Engineer: The target is a DUF433 domain-containing protein: MPTLTDISTLIVSTPGTCGGRPRIANTRITVQYIVNEIKSGITPEEIIEDKPFLTIAGIYTALAYYYANKESLDIQFARYQEECQRLEAEYKTNY

The starting antibody Fv, numbered sequentially along each chain, is: VH: QITLKESGPTLVKPTQTLTLTCTFSGFSLTTFPIVISWIRQPPGKALEWLASIGWRGKEKYNPSLKSRLTVTKDTSKNQVVLTMTNMDPVDTATYYCARADGIPFDYWGQGTLVTVSS VL: DIQMTQSPSSLSTSVGDRVTITCRASQDIVIHIAWYQQKPGKAPKLLIYDASTLQSGVASRFSGSGSGTDFTFTISSLQPEDVATYFCQQYFDQPWTFGQGTKLEIK

Predicted structure:
């Protein structure tokens, strides 16, 4: 294992994956998910108990990425949530 | 050198409660992110994860068996104990304890065969 | 629960041959899969994790690949000591689940 990691590689965005939202590399765990868990009082260690493929470095990088881009990401996450609510309403109307 | 060893009865009658002890050395269960798990393997069949207990003492259970399982630890003795209630012949299996250190099960005990018969 | 389906269930081949075993997950597990070797009467031994990372001390003839739902385990040149049953396991979501195994024999 390398002893030095370029932390910029720990967060990725991929069109078509998780709605293009930033996520921890090699996972489907979004920055938004990490931020929500931490704000609710869940510790990084507690997150890893349930998702052992995550690392402390990935979680803290996700937090840093969020706060460095907070204004833009808050807008992006709000738009993503509105789209999910719209699609859910259309599904219920049709069934 | 990291070792784990299962101990307990090898023959149990139906309806009885099974208690197995995992004794380990070479690491501490209080060390992040260490988890000890119990996993069983019926003869000729796939492995089945039963329960885990981690560095913070949080217990996790396979939902299909949760009502029958209890896992506890004694960190002063380097032991983890599994209790499984209402044993049935279909529970006949080799029972393993195994360690995870941020990756899946990198160290396993030798296993103990538990036979459930009348 | 995430189900792991292995193929084939058994395989008989010759020393020196390339062996390929596949595992399919019932949902996207990204790369969160491990491969184990289990010899008769013994505990499983971890060979590969994170789909393609070789565990320390494991021979380089063992390898893994894949992402998402389809994963492959390969022995590049079969050796007599490789006779065993091989299992995949997912650690994407609890409960942790295992494939049913592939029994590998030498002709």
């Amino acid at each position: 294992m390398p002893t030095l990691t370029d932390i910029s590689t720990l967060i990725v965005s991929t069109p078509g994956t998780c709605g293009g939202r930033p996520r921890i590399a090699n996972t489907r765990i979004t920055v938004q998910y990490i931020v929500n868990e931490i704000k609710s009082g869940i510790t990084p260690e507690e997150i890893i108990e349930d998702k052992p493929f995550l690392t402390i470095a990935g979680i803290y990088t996700a937090l840093a990425y969020y706060y460095a881009n907070k204004e833009s990401l808050d807008i992006q996450f709000a738009r993503y949530q509105e789209e999910c609510q719209r699609l859910e309403a259309e599904y219920k109307t049709n069934y | 050198q990291i070792t784990l060893k299962e101990s307990g009865p090898t023959l149990v009658k139906p309806t009885q409660t099974l208690t197995l002890t995992c004794t380990f050395s070479g690491f501490s269960l209080t060390t992040f992110p260490i988890v000890i798990s119990w996993i069983r393997q019926p003869p000729g069949k796939a492995l089945e994860w039963l329960a885990s207990i981690g560095w913070r003492g949080k217990e996790k259970y396979n939902p299909s068996l949760k009502s029958r399982l209890t896992v506890t630890k004694d960190t002063s003795k380097n032991q983890v104990v599994l209790t499984m209630t209402n044993m049935d012949p279909v529970d006949t299996a080799t029972y393993y304890c195994a360690r995870a250190d941020g990756i899946p099960f990198d160290y396993w005990g030798q296993g103990t065969l538990v036979t459930v018969s009348s | 629960d995430i189900q792991m389906t292995q193929s084939p269930s058994s395989l008989s081949t010759s020393v020196g041959d390339r062996v390929t075993i596949t595992c399919r997950a019932s949902q996207d597990i990204v790369i969160h899969i491990a491969w184990y070797q289990q010899k008769p009467g013994k505990a499983p031994k971890l060979l590969i994790y994170d789909a393609s990372t070789l565990q320390s001390g494991v021979a380089s003839r063992f390898s893994g690949s894949g992402s998402g739902t389809d994963f492959t385990f390969t022995i590049s040149s079969l050796q007599p000591e490789d006779v065993a049953t091989y299992f995949c396991q997912q650690y994407f979501d609890q409960p942790w689940t295992f494939g049913q195994g592939t029994k590998l024999e030498i002709k």

Where do they meet?

Analyst: The heavy chain faces a largely acidic helical patch around target Glu45, Glu46, Glu49 and Asp50. The light chain covers target loop residues Asn26, Thr27, Arg28, Pro52 and Phe53. All structures and binding effects here are computed, not measured.

Engineer: Take heavy glycine 102 to lysine with light isoleucine 31 to histidine. The glycine grazes target Pro52, and the isoleucine rests on target Asn26. Claim: this variant binds better than the start. Agree or disagree?

Analyst: Disagree; it is predicted to bind worse. No reliable pose emerges, so the contacts cannot explain why.

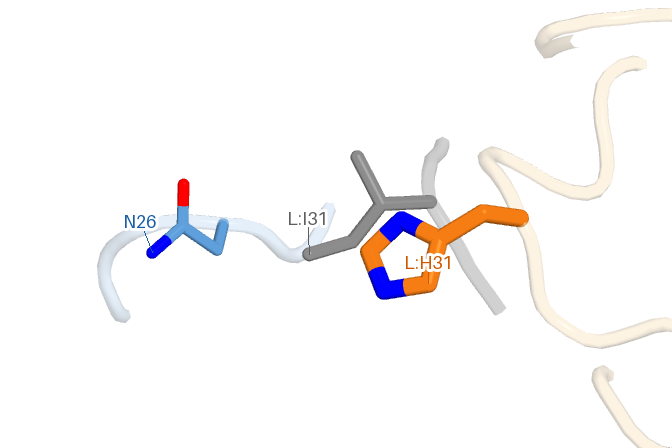
Light isoleucine 31 to histidine is shown beside target Asn26, with the old side chain gray, the new one orange and target residues blue. In every panel, a dashed line is a polar contact in that particular model; some don't hold up in repeat predictions, and the text doesn't count them.

Engineer: Light Asp28 forms a salt bridge with target Arg28. Say whether light aspartate 28 to tryptophan raises binding.

Analyst: It doesn't; predicted binding falls sharply. The pose is uncertain, but a bulky neutral ring cannot keep that charge pair, which is a plausible cause.

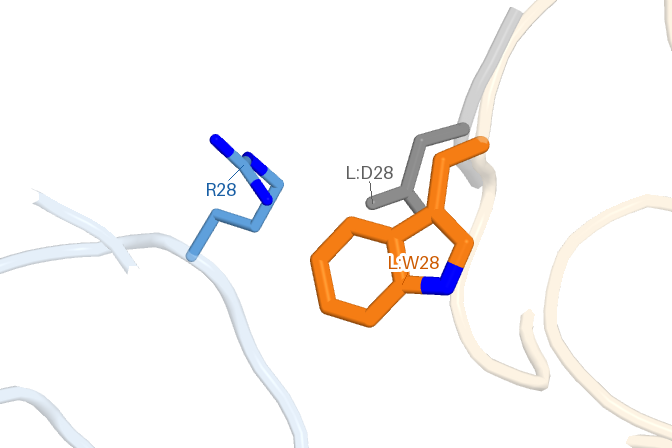
Light aspartate 28 to tryptophan is shown beside target Arg28.

Engineer: Heavy Arg56 forms salt bridges with target Glu46 and Glu49. Light His32 hydrogen-bonds to the target's Asn26 backbone and touches its Phe53. Indicate whether heavy arginine 56 to histidine with light histidine 32 to leucine raises, lowers or preserves binding.

Analyst: It lowers predicted binding greatly. There is no dependable pose, but mostly neutral histidine would probably forfeit the bridges, and leucine's side chain cannot hydrogen-bond. Either loss could dominate.

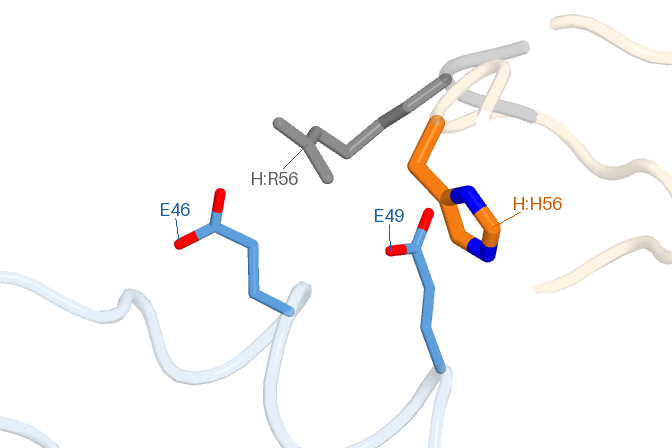
Heavy arginine 56 to histidine is overlaid on the earlier pose, beside target Glu46 and Glu49.

Engineer: I'm thinking about light tyrosine 91 to leucine. The tyrosine lies against target Phe53. Worth it?

Analyst: Not for binding; little change is expected. Leucine only brushes Phe53, so the contacts don't explain the tolerance. Tyrosine stays.

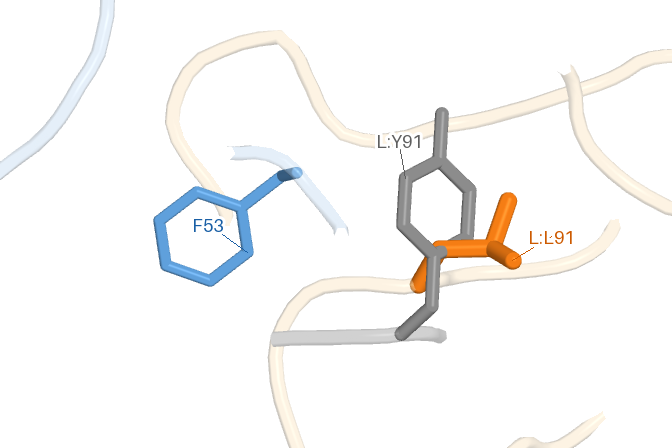
Light tyrosine 91 to leucine is shown beside target Phe53.

Engineer: Light Asp28 pairs with target Arg28, and light Trp96 sits against target Pro52. Is the interaction likely to be reinforced by light aspartate 28 to glutamate with light tryptophan 96 to methionine?

Analyst: No, it is predicted to be undermined, and the pose is unresolved. The charge survives, so glutamate's extra length or the missing ring may be responsible.

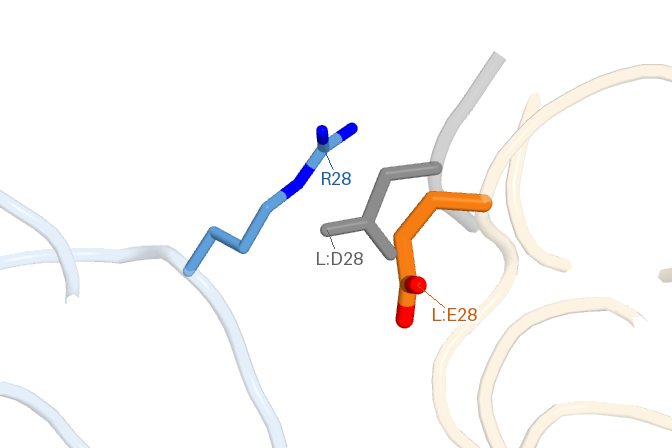
Light aspartate 28 to glutamate is shown beside target Arg28.

Engineer: Heavy Ile103 has no consistent target contact. Does the antibody bind better with heavy isoleucine 103 to alanine?

Analyst: Yes, better in the prediction, and this variant replaces the start as the running best. Alanine lightly touches target Pro52. A smaller side chain may let its loop, CDR-H3, settle more comfortably.

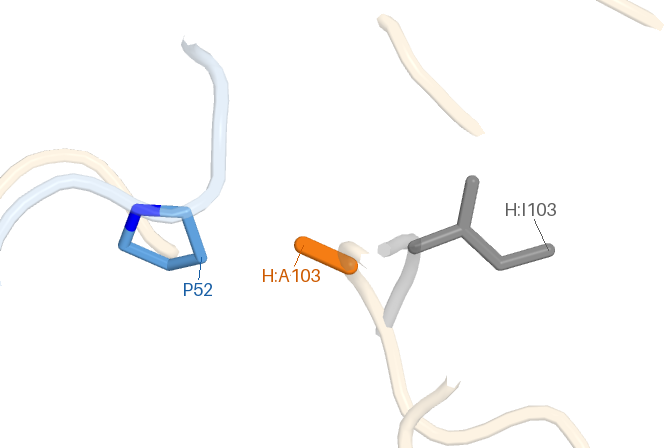
Heavy isoleucine 103 to alanine is shown beside target Pro52.

Engineer: Heavy Lys60 now pairs with target Asp50 and contacts target Glu49, hydrogen-bonding to its backbone. Claim: heavy lysine 60 to isoleucine beats the running best. Agree or disagree?

Analyst: Disagree; predicted binding is about equal, so lysine stays. Isoleucine keeps only a faint contact with Glu49. Perhaps the lysine's polar bonds barely repay the cost of shedding water.

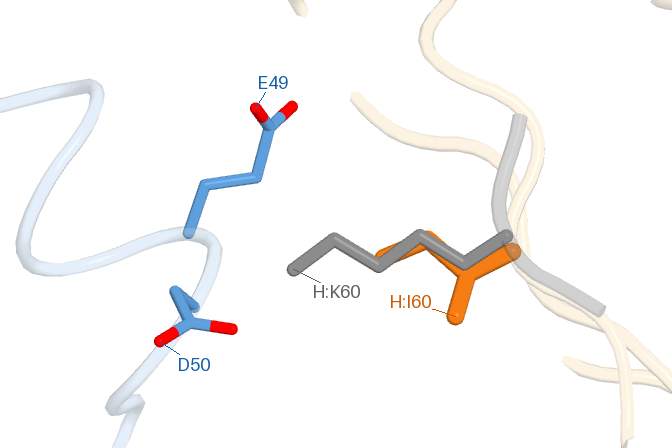
Heavy lysine 60 to isoleucine is shown beside target Glu49 and Asp50.

Engineer: Heavy Phe32 nestles against target Glu45, Ile48 and Ile56, and heavy Trp55 against target Glu45 and Glu49. Say whether heavy phenylalanine 32 to methionine with heavy tryptophan 55 to serine raises binding.

Analyst: It doesn't; it lowers computed binding. Methionine keeps only Glu45, while serine hydrogen-bonds to Glu49. Heavy Pro33 and Val35 gain contacts, but heavy Lys58 loses its packing and heavy Lys60 its hydrogen bond. The gains apparently cannot replace the aromatic surfaces, though neither substitution is isolated.

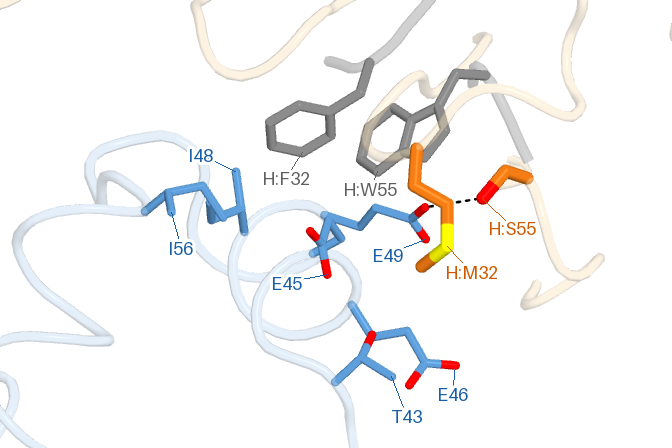
Heavy phenylalanine 32 to methionine and tryptophan 55 to serine are shown near target Glu45, Ile48, Glu49 and Ile56.

Engineer: Light Phe92 just grazes target Phe53. Indicate whether light phenylalanine 92 to glutamate raises, lowers or preserves binding.

Analyst: It raises predicted binding and joins the running best. Glutamate lies against Phe53 and forms a salt bridge with target Arg28, which light Asp28 gives up. Light His32 gains contact with target Thr27 and recovers its bond to the target's Asn26 backbone. An acid probably suits this basic neighbourhood better than a loosely engaged ring.

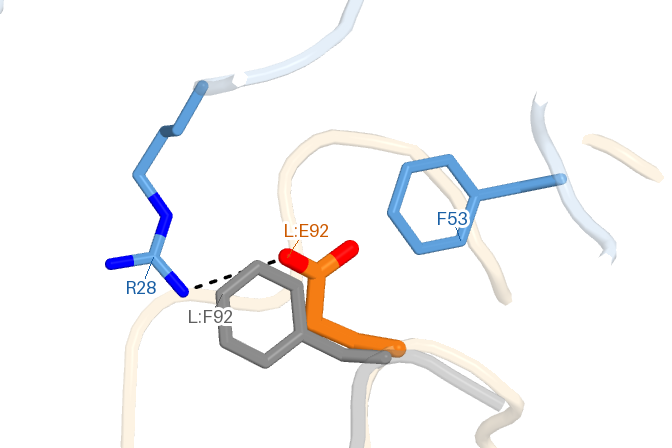
Light phenylalanine 92 to glutamate is shown beside target Arg28 and Phe53.

Engineer: I'm considering light tyrosine 91 to phenylalanine with light glutamine 94 to tryptophan. The tyrosine meets target Phe53; the glutamine has no lasting target contact. Worth it?

Analyst: Probably, yes. A gain is predicted, and both carry forward. Phenylalanine keeps Phe53, while tryptophan covers target Pro52 and hydrogen-bonds to the backbone of target Asp50. Light Asp28 regains its salt bridge, and heavy Lys60 loses its hydrogen bond. Tryptophan's new contacts offer an explanation, but either substitution could contribute.

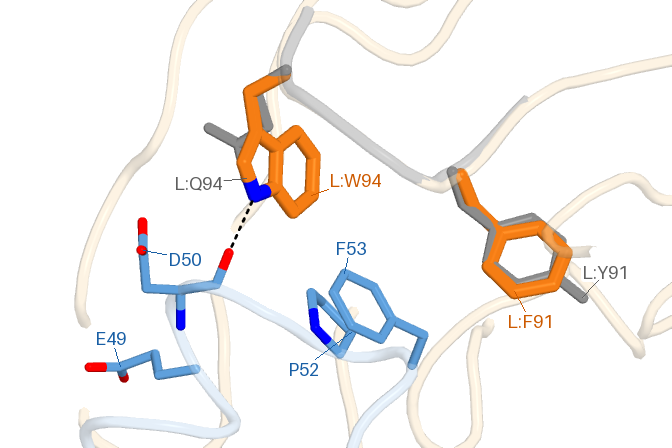
Light glutamine 94 to tryptophan and tyrosine 91 to phenylalanine are shown near target Glu49, Asp50, Pro52 and Phe53.

Engineer: Light His32 bonds to the target's Asn26 backbone and touches its Thr27 and Phe53. Is the interaction likely to be reinforced by light histidine 32 to glutamate?

Analyst: No, the prediction has it weakened. Only the Phe53 contact remains, probably because charged glutamate cannot donate a hydrogen bond as histidine can.

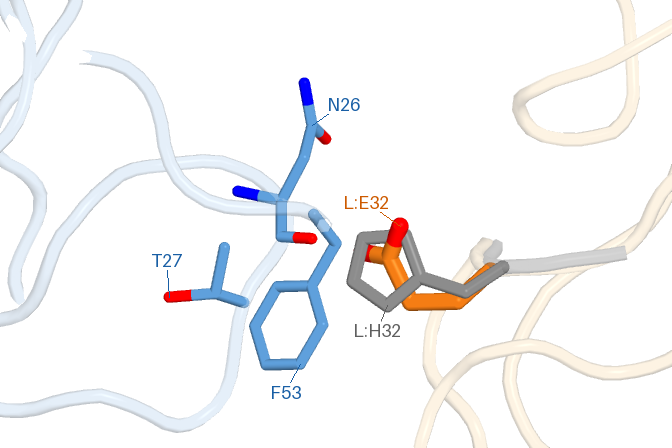
Light histidine 32 to glutamate is shown beside target Asn26, Thr27 and Phe53.

Engineer: Light Phe91 rests against target Phe53. Does the antibody bind better with light phenylalanine 91 to lysine?

Analyst: No, worse, as modelled. Lysine scarcely reaches Phe53. Leucine's similarly faint contact is tolerated in the starting design, so the likelier problem is a charge in a nonpolar spot.

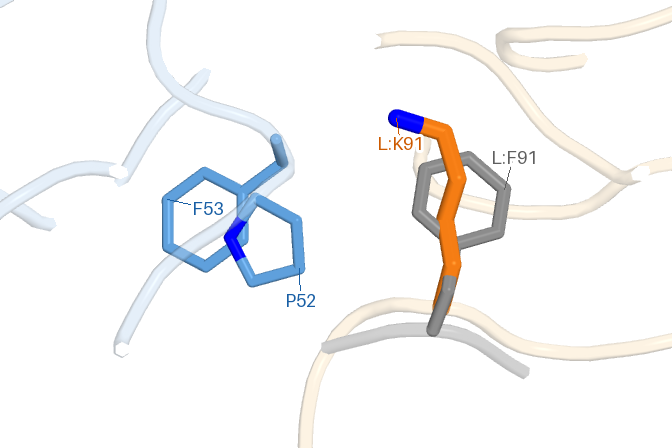
Light phenylalanine 91 to lysine is shown beside target Pro52 and Phe53.

Engineer: Heavy Ala103 brushes target Pro52, and light Glu92 now contacts only target Phe53. Claim: heavy alanine 103 to tryptophan with light glutamate 92 to alanine beats the running best. Agree or disagree?

Analyst: Disagree; it is expected to bind worse. The new tryptophan presses against Pro52, but light Trp94 loses that contact. The new alanine hardly meets Phe53, and light His32 loses its hydrogen bond. Crowding around the proline, removal of the glutamate, or both may be responsible.

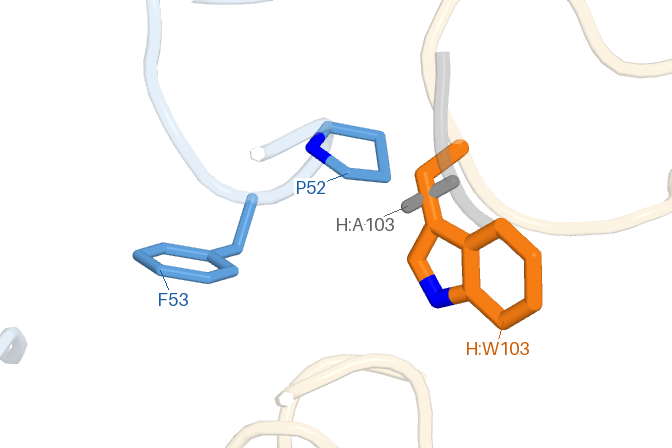
Heavy alanine 103 to tryptophan is shown beside target Pro52 and Phe53.

Engineer: Neither heavy Glu59 nor heavy Ala100 steadily contacts the target. Say whether heavy glutamate 59 to lysine with heavy alanine 100 to leucine raises binding.

Analyst: It doesn't; predicted binding drops. Lysine finds no regular target partner, and leucine merely skims target Pro52. These contacts leave the drop unexplained.

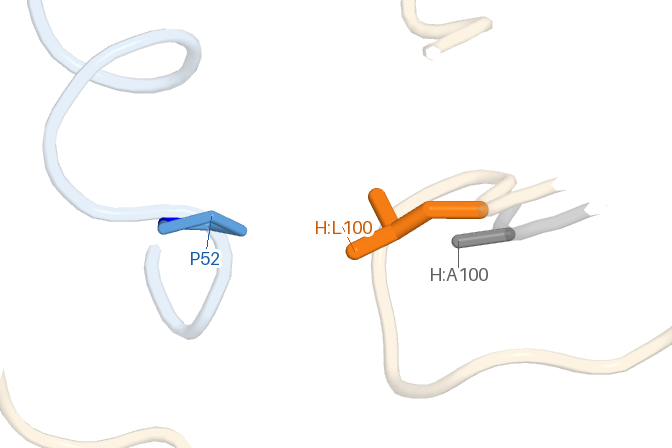
Heavy alanine 100 to leucine is shown beside target Pro52.

Engineer: Heavy Trp55 lies across target Glu45 and Glu49. Indicate whether heavy tryptophan 55 to arginine raises, lowers or preserves binding.

Analyst: It roughly preserves predicted binding, so tryptophan stays. Arginine forms a salt bridge with Glu45, heavy Arg56 gains packing against both glutamates, and heavy Lys58 loses Glu49. Charge pairing may offset the lost ring.

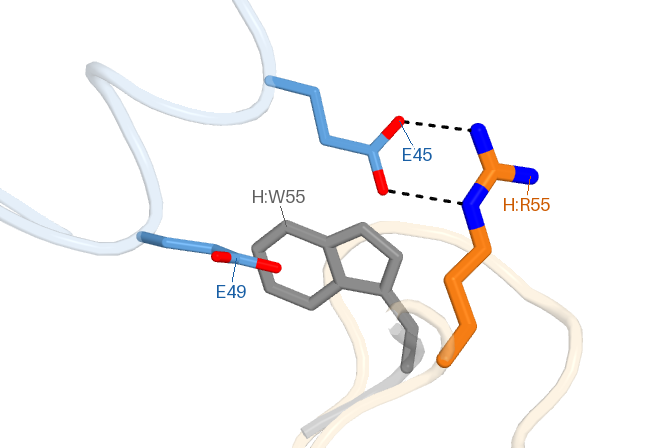
Heavy tryptophan 55 to arginine is shown beside target Glu45 and Glu49.

Engineer: Which design is best overall?

Analyst: The one carrying heavy Ala103 with light Phe91, Glu92 and Trp94: VH: QITLKESGPTLVKPTQTLTLTCTFSGFSLTTFPIVISWIRQPPGKALEWLASIGWRGKEKYNPSLKSRLTVTKDTSKNQVVLTMTNMDPVDTATYYCARADGAPFDYWGQGTLVTVSS VL: DIQMTQSPSSLSTSVGDRVTITCRASQDIVIHIAWYQQKPGKAPKLLIYDASTLQSGVASRFSGSGSGTDFTFTISSLQPEDVATYFCQQFEDWPWTFGQGTKLEIK

It is predicted to bind far better than the start, with moderate confidence in the modelled interface.

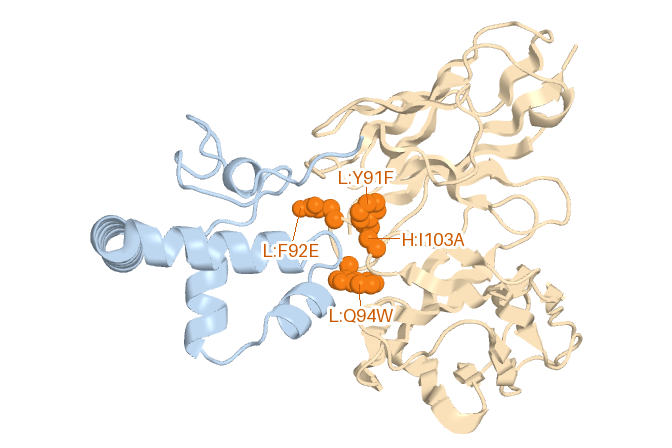
The final complex shows the target in pale blue and the binder in pale orange, with side chains that differ from the start as orange spheres.

Engineer: What does this target want from a binder?

Analyst: Along the target's loops, the predictions favor light Asp28 opposite target Arg28 and a hydrogen-bonding histidine at light 32. Around target Pro52 and Phe53, they favor an uncharged, hydrophobic side chain at light 91, glutamate at light 92 and a small residue at heavy 103. At the acidic helix, heavy 55 can offer either tryptophan's ring or arginine's charge, while heavy Lys60 appears dispensable.

Evidence from paired substitutions alone supports tryptophans at light 94 and 96, a positive arginine at heavy 56, and phenylalanine at heavy 32 against the target's isoleucines. The predictions argue against a bulky neutral ring at light 28, an acid at light 32, a positive charge at light 91 and, less certainly, extra CDR-H3 bulk near target Pro52.